Designing a minibinder around an exposed leucine of bacteriophage lambda NinG

The most distinctive residue at this site on the bacteriophage lambda NinG protein is a leucine on a strand, which several side chains of a 79-residue helical minibinder surround in the starting model. The structures here are computed, and so is every effect on binding, with no experiment behind either.

Target sequence: MSTNKLKSRLDTVFAMFVRLRDALPGGAFKCISCGRLLPFEQSDCGHYINRQHMATRFNEKNCNAQCRKCNRFDEGNIQGYRRGLIAKYGEPTVLMLEAMKNQINKISDFEYRAMIDYYRKEVKRLKKEKLIR

Starting binder: DEEVAREIAKALVKLSDLAQKGDYEKGKEAYKKFLVKMRKKGVSPRKVFERLWQLGEKAGDTKFLEMLKKLKKDLKIED

Co-folded model of the target and the binder:
């Protein structure tokens, strides 16, 4: 499997992990940026620092459940996202994410496979915990 | 019970939207209808309130919690 296929597979399973991590039992979530409660099925994995930046692409604090309106139509609602991150993790964490974005992060094929396996197990565990699906 | 959890999450989303809009009367009507539905599934109004309150607290949804508190008082839901 090529490195690009491994990256794409990790993208998929990591997004599901983020959505499940942020879900409420029974299948609801709160949008990180606008604060609206919505059905789990309407959640996206929203990136605070854009996903093009590999240093933060798979960072668990950089990625949070976000509604489609904010993520797809309001250009990510960056100001709302920042406020939501401060409330969730504190401002020092947000400043750290902002400082990391230009760092080089080269992920080996070995590391991709390990992360894919880890997040697949987490997705399975979280589905049971959250009573989703 | 997965079915009960799913129904409570659906009610949470609906009631939160109505609370955000400030539509107390529609929220009250929706809540009363939901209580009847849950009673038929063997879930008391007290238990419905407790579960919705716990989820609202976890979500930090202040407007929802304020509406739910007023509903408990207006509908005389007992402990």
């Amino acid at each position: 499997m090529s490195t690009n296929k491994l990256k794409s597979r990790l993208d998929t399973v990591f997004a599901m992990f983020v959505r499940l991590r942020d879900a409420l039992p029974g299948g609801a979530f709160k949008c990180i940026s606008c604060g609206r409660l919505l059905p789990f099925e309407q959640s996206d994995c929203g990136h605070y620092i854009n996903r093009q930046h590999m240093a933060t692409r798979f960072n668990e604090k950089n990625c949070n459940a976000q509604c489609r309106k904010c993520n797809r139509f309001d250009e990510g609602n960056i100001q709302g996202y920042r406020r939501g991150l401060i409330a969730k993790y504190g401002e020092p964490t947000v400043l750290m994410l902002e400082a990391m974005k230009n760092q080089i992060n080269k992920i080996s094929d070995f590391e991709y496979r390990a992360m894919i396996d880890y997040y697949r197990k987490e997705v399975k565990r979280l589905k049971k915990e959250k009573l989703i699906r | 019970d997965e079915e009960v959890a799913r129904e409570i999450a659906k009610a949470l989303v609906k009631l939160s939207d109505l609370a955000q809009k400030g539509d107390y009367e529609k929220g009250k009507e929706a809540y009363k209808k939901f209580l009847v539905k849950m009673r038929k599934k063997g879930v008391s109004p007290r238990k419905v309130f407790e579960r919705l309150w716990q989820l609202g607290e976890k979500a930090g949804d202040t407007k929802f919690l304020e509406m739910l508190k007023k509903l408990k008082k207006d509908l005389k839901i007992e402990d």

That leucine is the target's Leu37. The binder meets it with Leu12, Val13 and Ser16 from helix 1, Ala59 from helix 3 and Asp61 from a loop. Nearby, the target presents a loop running from Leu24 to Gly27, the positive side chains of Lys30 and Arg36, and Leu131 near its C-terminus. Each round starts from the best design so far and is compared with it.

Following Asp61→Ala in round 1, the target is predicted to be bound about as well as by the starting design. The binder's aspartate rests against target Leu37, while the shorter alanine only grazes it. That contact and the negative charge both seem dispensable, but nothing is gained, so Asp61 stays.

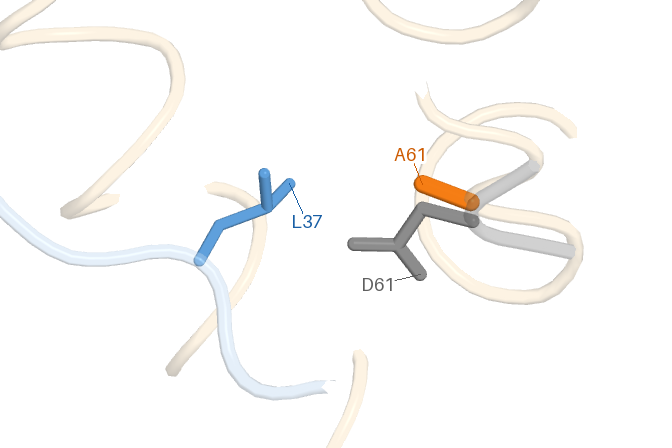
Asp61→Ala beside target Leu37, with the old side chain gray, the new one orange and the target blue, as in all the close-ups. In every panel, a dashed line is a polar contact in that particular model; only those that persist from model to model count as bonds in the text.

Round 2 sets Ala5→Pro/Asp61→Glu against the starting design, and predicted binding is far weaker. Pro5 sits against target Leu131, and Glu61 adds a salt bridge to target Lys30. However, the binder's Ser16 and Ala59 lose target Leu37, its Asp17 loses a salt bridge to target Arg36, and its Arg6 ends up near the like-charged target Arg133. Proline lacks the backbone NH that a helix uses for hydrogen bonding and may disturb helix 1, though the pairing leaves the blame uncertain. Neither swap is kept.

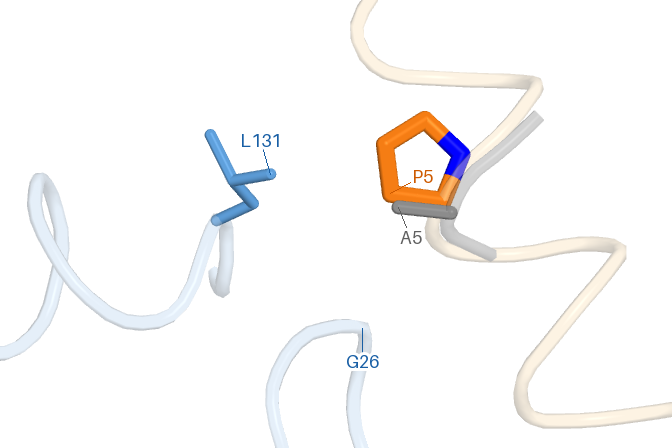
Ala5→Pro, shown with target Gly26 and Leu131.

The change in round 3 is Ala9→Glu, and the computed verdict is strongly destabilizing for binding. The binder's Ala9 lies on target Gly26, and with glutamate the model finds no reliable way to dock the binder. Glycine has no side chain, so helix 1 can come very close to the target's backbone here. A long, charged residue probably has no room, and the alanine remains.

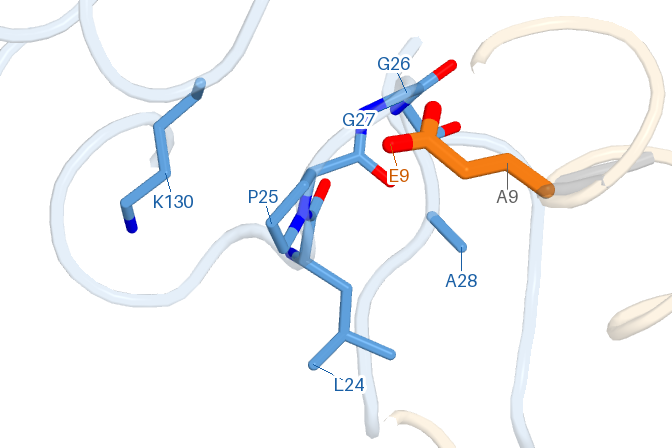
Ala9→Glu laid onto the earlier design's pose, with target Leu24 through Ala28 and Lys130.

For predicted binding, round 4's Ala9→Thr/Leu12→Val is very harmful. The original residues cover target Gly26 and Leu37 respectively, whereas the variant's placement is too uncertain to read contacts from. Both newcomers branch at the beta carbon, which helices tend to dislike, and one adds bulk while the other removes reach. Either could be responsible, and both are dropped.

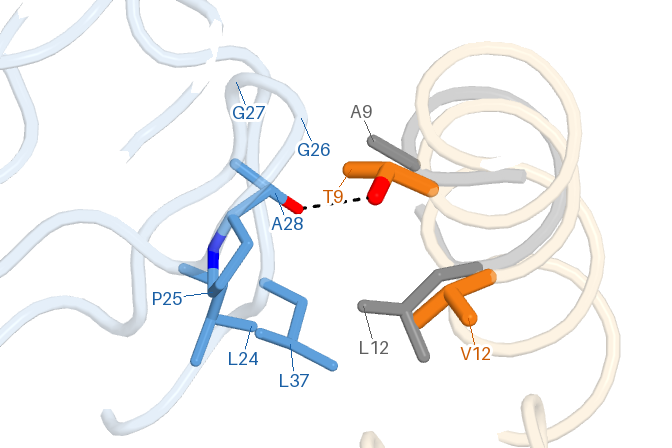
Ala9→Thr/Leu12→Val, with target Leu24 through Ala28 and Leu37.

Round 5 evaluates Ser16→Met, and this binder is expected to bind far more weakly than the starting design. The small serine tucks against target Leu37, but methionine leaves the complex without a dependable pose. A hydrophobic residue might seem a natural partner for leucine, yet the space is likely too tight for one this long. Ser16 stays.

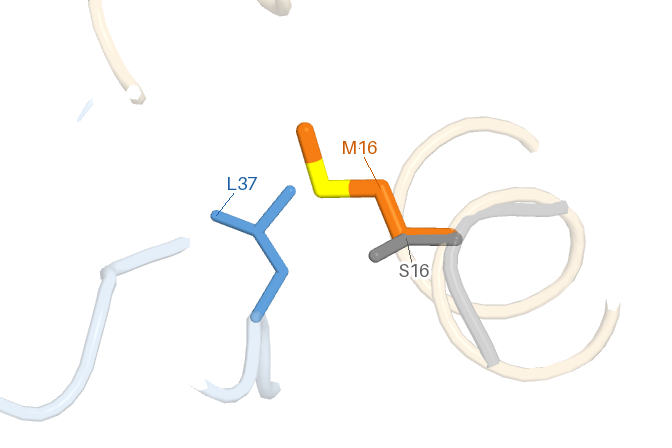
Ser16→Met laid onto the earlier design's pose, next to target Leu37.

The Lys58→Gln variant of round 6 shows improved binding in the prediction. Both side chains lean from helix 3 onto target Leu24, so the contacts do not explain the gain. Removing a positive charge beside a hydrophobic residue could help, but that is only a guess. The Gln58 variant becomes the best design so far.

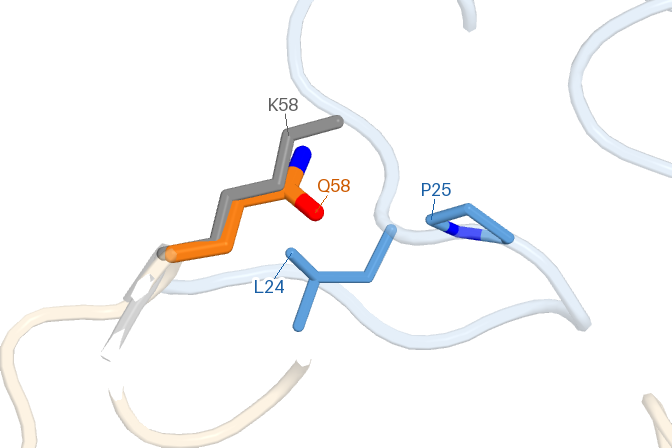
Lys58→Gln near target Leu24 and Pro25.

After Asp17→Glu in round 7, the model has the target bound less well than by the best design so far. The binder's aspartate forms a salt bridge with target Arg36, while glutamate makes no lasting contact. Since the charge is the same, the extra methylene presumably puts the carboxylate in the wrong place or leaves it too mobile. Asp17 is retained.

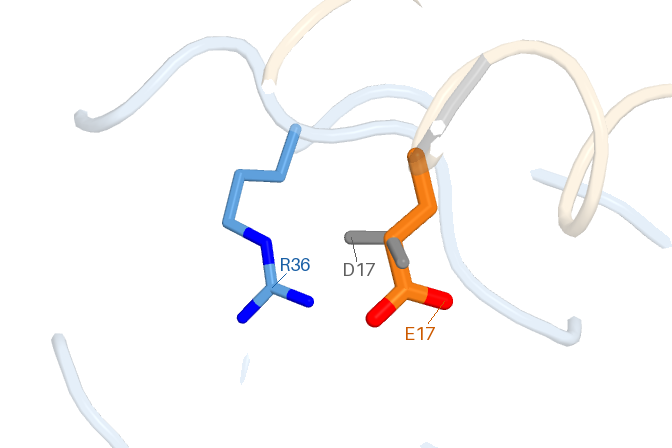
Asp17→Glu, shown with target Arg36.

Round 8 compares Leu12→Val alone with the best design so far, and computed binding is much weaker. The binder's leucine lies firmly against target Leu37, which valine scarcely reaches. Hydrophobic character alone is evidently not enough, and length and shape seem to matter too. This swap could have sufficed for the loss in round 4, so that round says little about threonine at position 9. Leu12 stays.

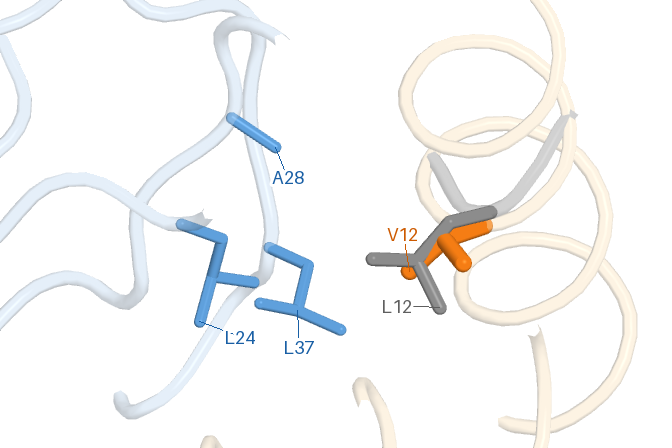
Leu12→Val among target Leu24, Ala28 and Leu37.

In round 9 the change is Glu2→Ile/Val4→Ile, with a predicted verdict of stabilizing for binding. The binder's Glu2 only brushes target Leu131 and Arg133 in the current model, whereas Ile2 settles onto Leu131. Position 4 has no consistent target contact with either residue. The hydrophobic pairing is a plausible source of the gain, though an indirect effect of Ile4 cannot be excluded. Both swaps carry forward.

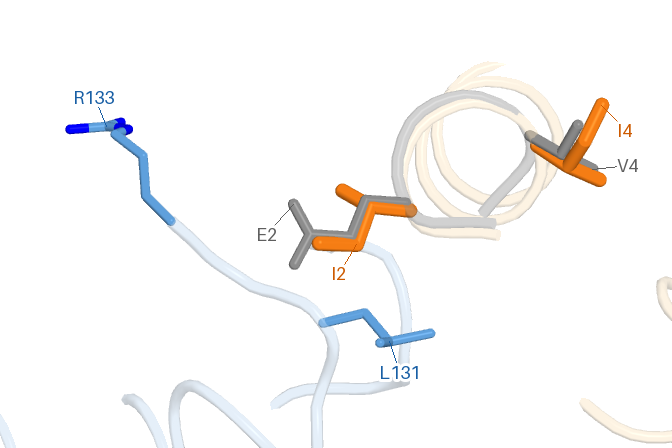
Glu2→Ile/Val4→Ile, with target Leu131 and Arg133.

Ala9→Tyr/Ser16→Tyr, in round 10, is computed to be severely detrimental to binding. Ala9 now lies across target Gly26 and Gly27, with Ser16 still against target Leu37, and the double tyrosine variant cannot be placed with any certainty. Crowding would fit the earlier results at both positions, although the two rings cannot be judged separately. Neither is adopted.

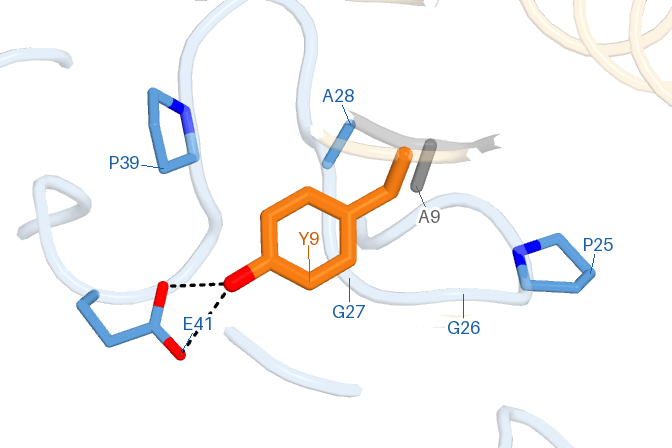
Ala9→Tyr, with target Pro25 through Ala28, Pro39 and Glu41.

Round 11 tests Asp1→Ser, and this binder is predicted to bind about as strongly as the best design so far. The aspartate at the binder's N-terminus has no regular partner on the target, and serine just skims target Leu131. Chain ends are often mobile, so such a light touch probably counts for little. Asp1 remains.

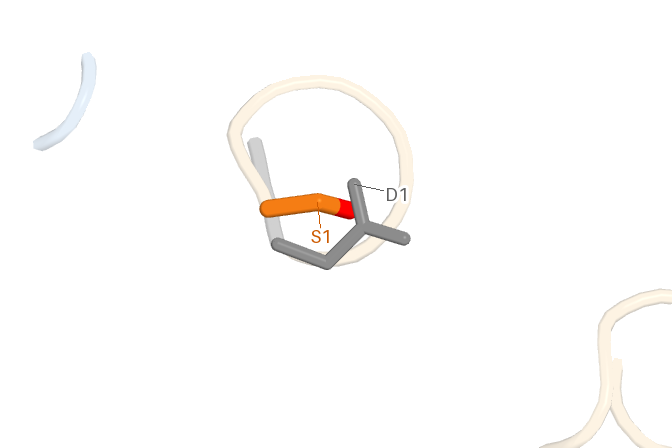
Asp1→Ser, with no target residue close enough to be drawn.

The Leu12→Ile/Ala59→Thr variant in round 12 shows reduced binding in the model. Ile12 still meets target Leu37. Thr59 keeps the alanine's Leu37 contact and its backbone hydrogen bond to target Lys30, and also reaches target Leu24. Around them, the binder's Leu55 shifts from target Pro25 to Leu24, Gln58 loses Leu24, and Asp61 loses Leu37. This suggests that the branched side chains unsettle the fit of helix 3, but neither can be singled out, and both are discarded.

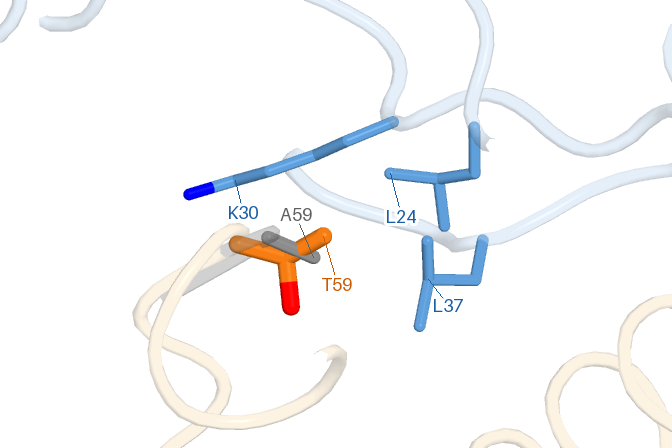
Ala59→Thr among target Leu24, Lys30 and Leu37.

Following Gln20→Asn in round 13, the target is expected to be held about as well as by the best design so far. Neither amide engages the target steadily from this spot on helix 1. A salt bridge appears between the binder's Arg6 and target Glu41, but it is far from the swap and brings no clear benefit. Gln20 stays.

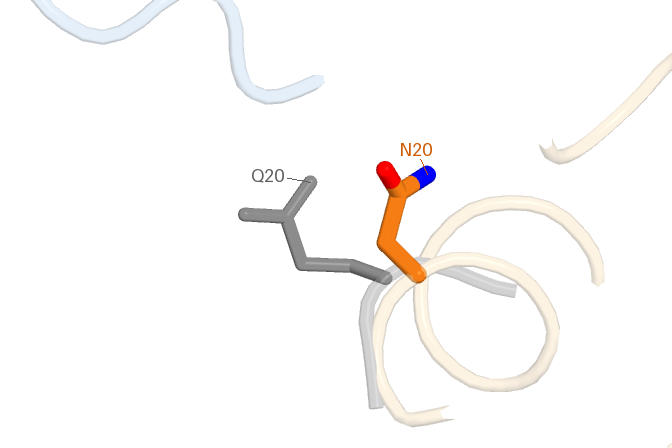
Gln20→Asn, with no target residue near enough to show.

Round 14 weighs Ile2→Glu/Gln58→Met against the best design so far, and predicted binding is roughly equivalent. Glu2 lies against target Leu131 this time, as isoleucine does, while Met58 keeps target Leu24 and extends to Pro25. A loss at one position might offset a gain at the other, or both swaps might matter little, so the case for Ile2 stays open. Ile2 and Gln58 remain.

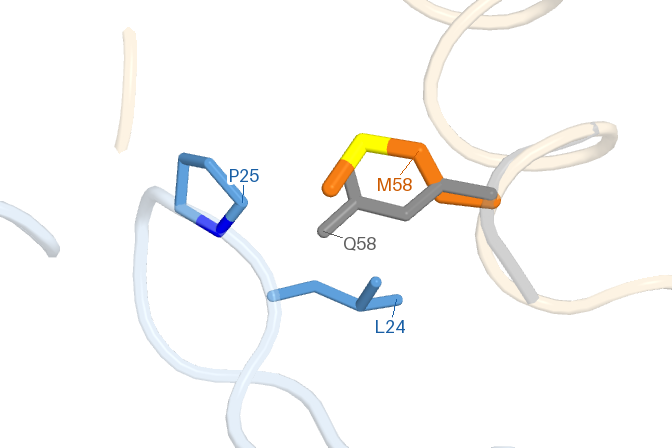
Gln58→Met beside target Leu24 and Pro25.

The swap in round 15 is Lys10→Leu, and the modelled verdict is stabilizing for binding. The binder's lysine has no persistent target contact, whereas leucine rests on target Pro39, which the binder's Val13 also touches. A proline ring offers a nonpolar face that suits leucine, so the gain likely comes from a wider hydrophobic patch. The binder's Arg6 may contribute too, as it now hydrogen-bonds to the backbone of target Gly27 and pairs with target Glu41. This is the new best design so far.

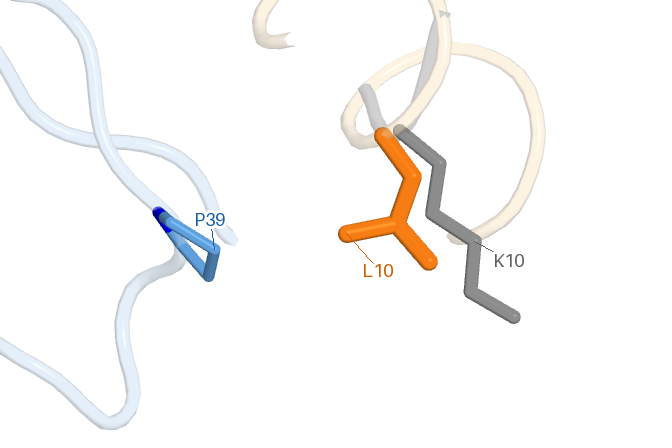
Lys10→Leu, shown with target Pro39.

For predicted binding, Gln58→Lys in round 16 is essentially inconsequential. Both residues contact target Leu24, just as before. This reverses the swap from round 6 without giving back its gain, so the advantage of glutamine seems to depend on the rest of the binder, and a simple charge explanation falls short. Gln58 is left in place.

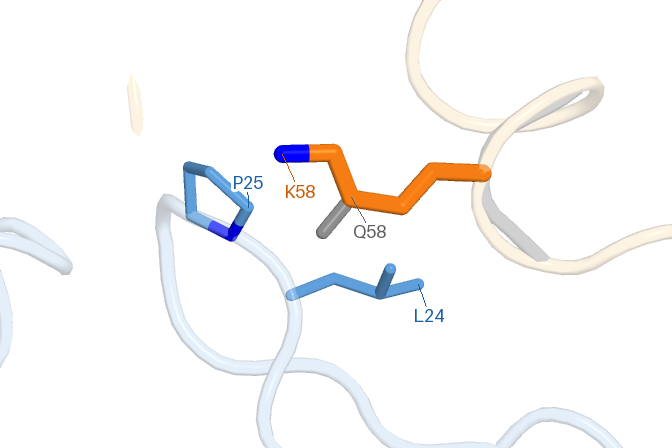
Gln58→Lys near target Leu24 and Pro25.

Round 17 evaluates Ala9→Leu, and this binder is computed to bind far more weakly than the best design so far. Alanine fits against target Gly26 and Gly27, while leucine yields no trustworthy docked arrangement. Since a nonpolar residue fares as badly as glutamate did, size is the likelier problem at this position. Ala9 stays.

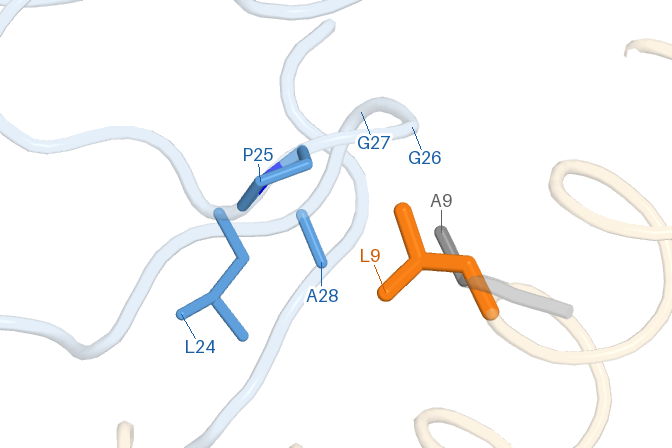
Ala9→Leu, with target Leu24 through Ala28.

The Gln20→Val variant of round 18 shows about the same predicted binding. Valine, like glutamine and asparagine, makes no sustained contact with the target. The position appears to lie outside the working interface, where a hydrophobic side chain has nothing to cover, and Gln20 is kept.

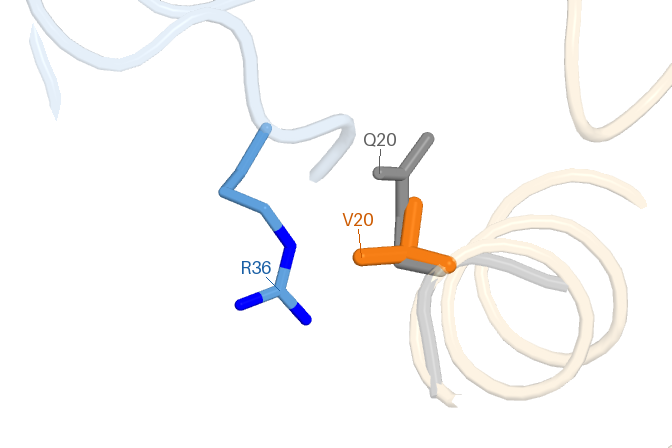
Gln20→Val, shown with target Arg36.

The best design overall is the one from round 15, carrying Glu2→Ile/Val4→Ile/Lys10→Leu/Lys58→Gln. It is predicted to bind far better than the starting design, and its interface is modelled with confidence.

Final binder: DIEIAREIALALVKLSDLAQKGDYEKGKEAYKKFLVKMRKKGVSPRKVFERLWQLGEQAGDTKFLEMLKKLKKDLKIED

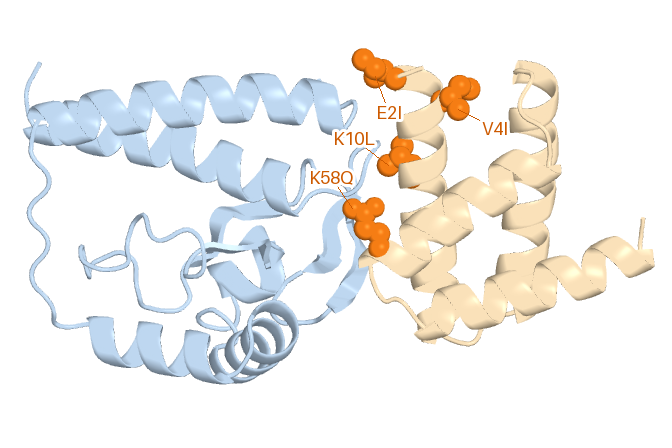
The whole final complex, with the target pale blue, the binder pale orange and the side chains that differ from the start as orange spheres.

For this target, the predictions favor a close-fitting, largely hydrophobic face around its Leu37. On the binder, that means a full-length leucine at 12, a small residue such as serine at 16, and an alanine at 9 that lets helix 1 lie against the target's two glycines. Val13, never varied, spans target Leu37, Leu38 and Pro39. Ala59 both touches Leu37 and makes a backbone hydrogen bond to target Lys30, though it was never varied alone.

Around that core, the predictions favor aspartate at 17 for target Arg36 and leucine at 10 for target Pro39. Isoleucine at 2, facing target Leu131, has weaker support because it only ever changed alongside another swap. The binder's Arg6 supplies polar contacts to target Gly27 and Glu41, while position 58 seems to accept several long side chains against target Leu24. Positions 1 and 20 look permissive, and 61 tolerates alanine.

The things to avoid, by these predictions, are added bulk at 9 or 16, a shorter side chain at 12 and a longer acid at 17. Proline within helix 1 and the combination of isoleucine at 12 with threonine at 59 also look unfavorable, with less certainty about the individual swaps.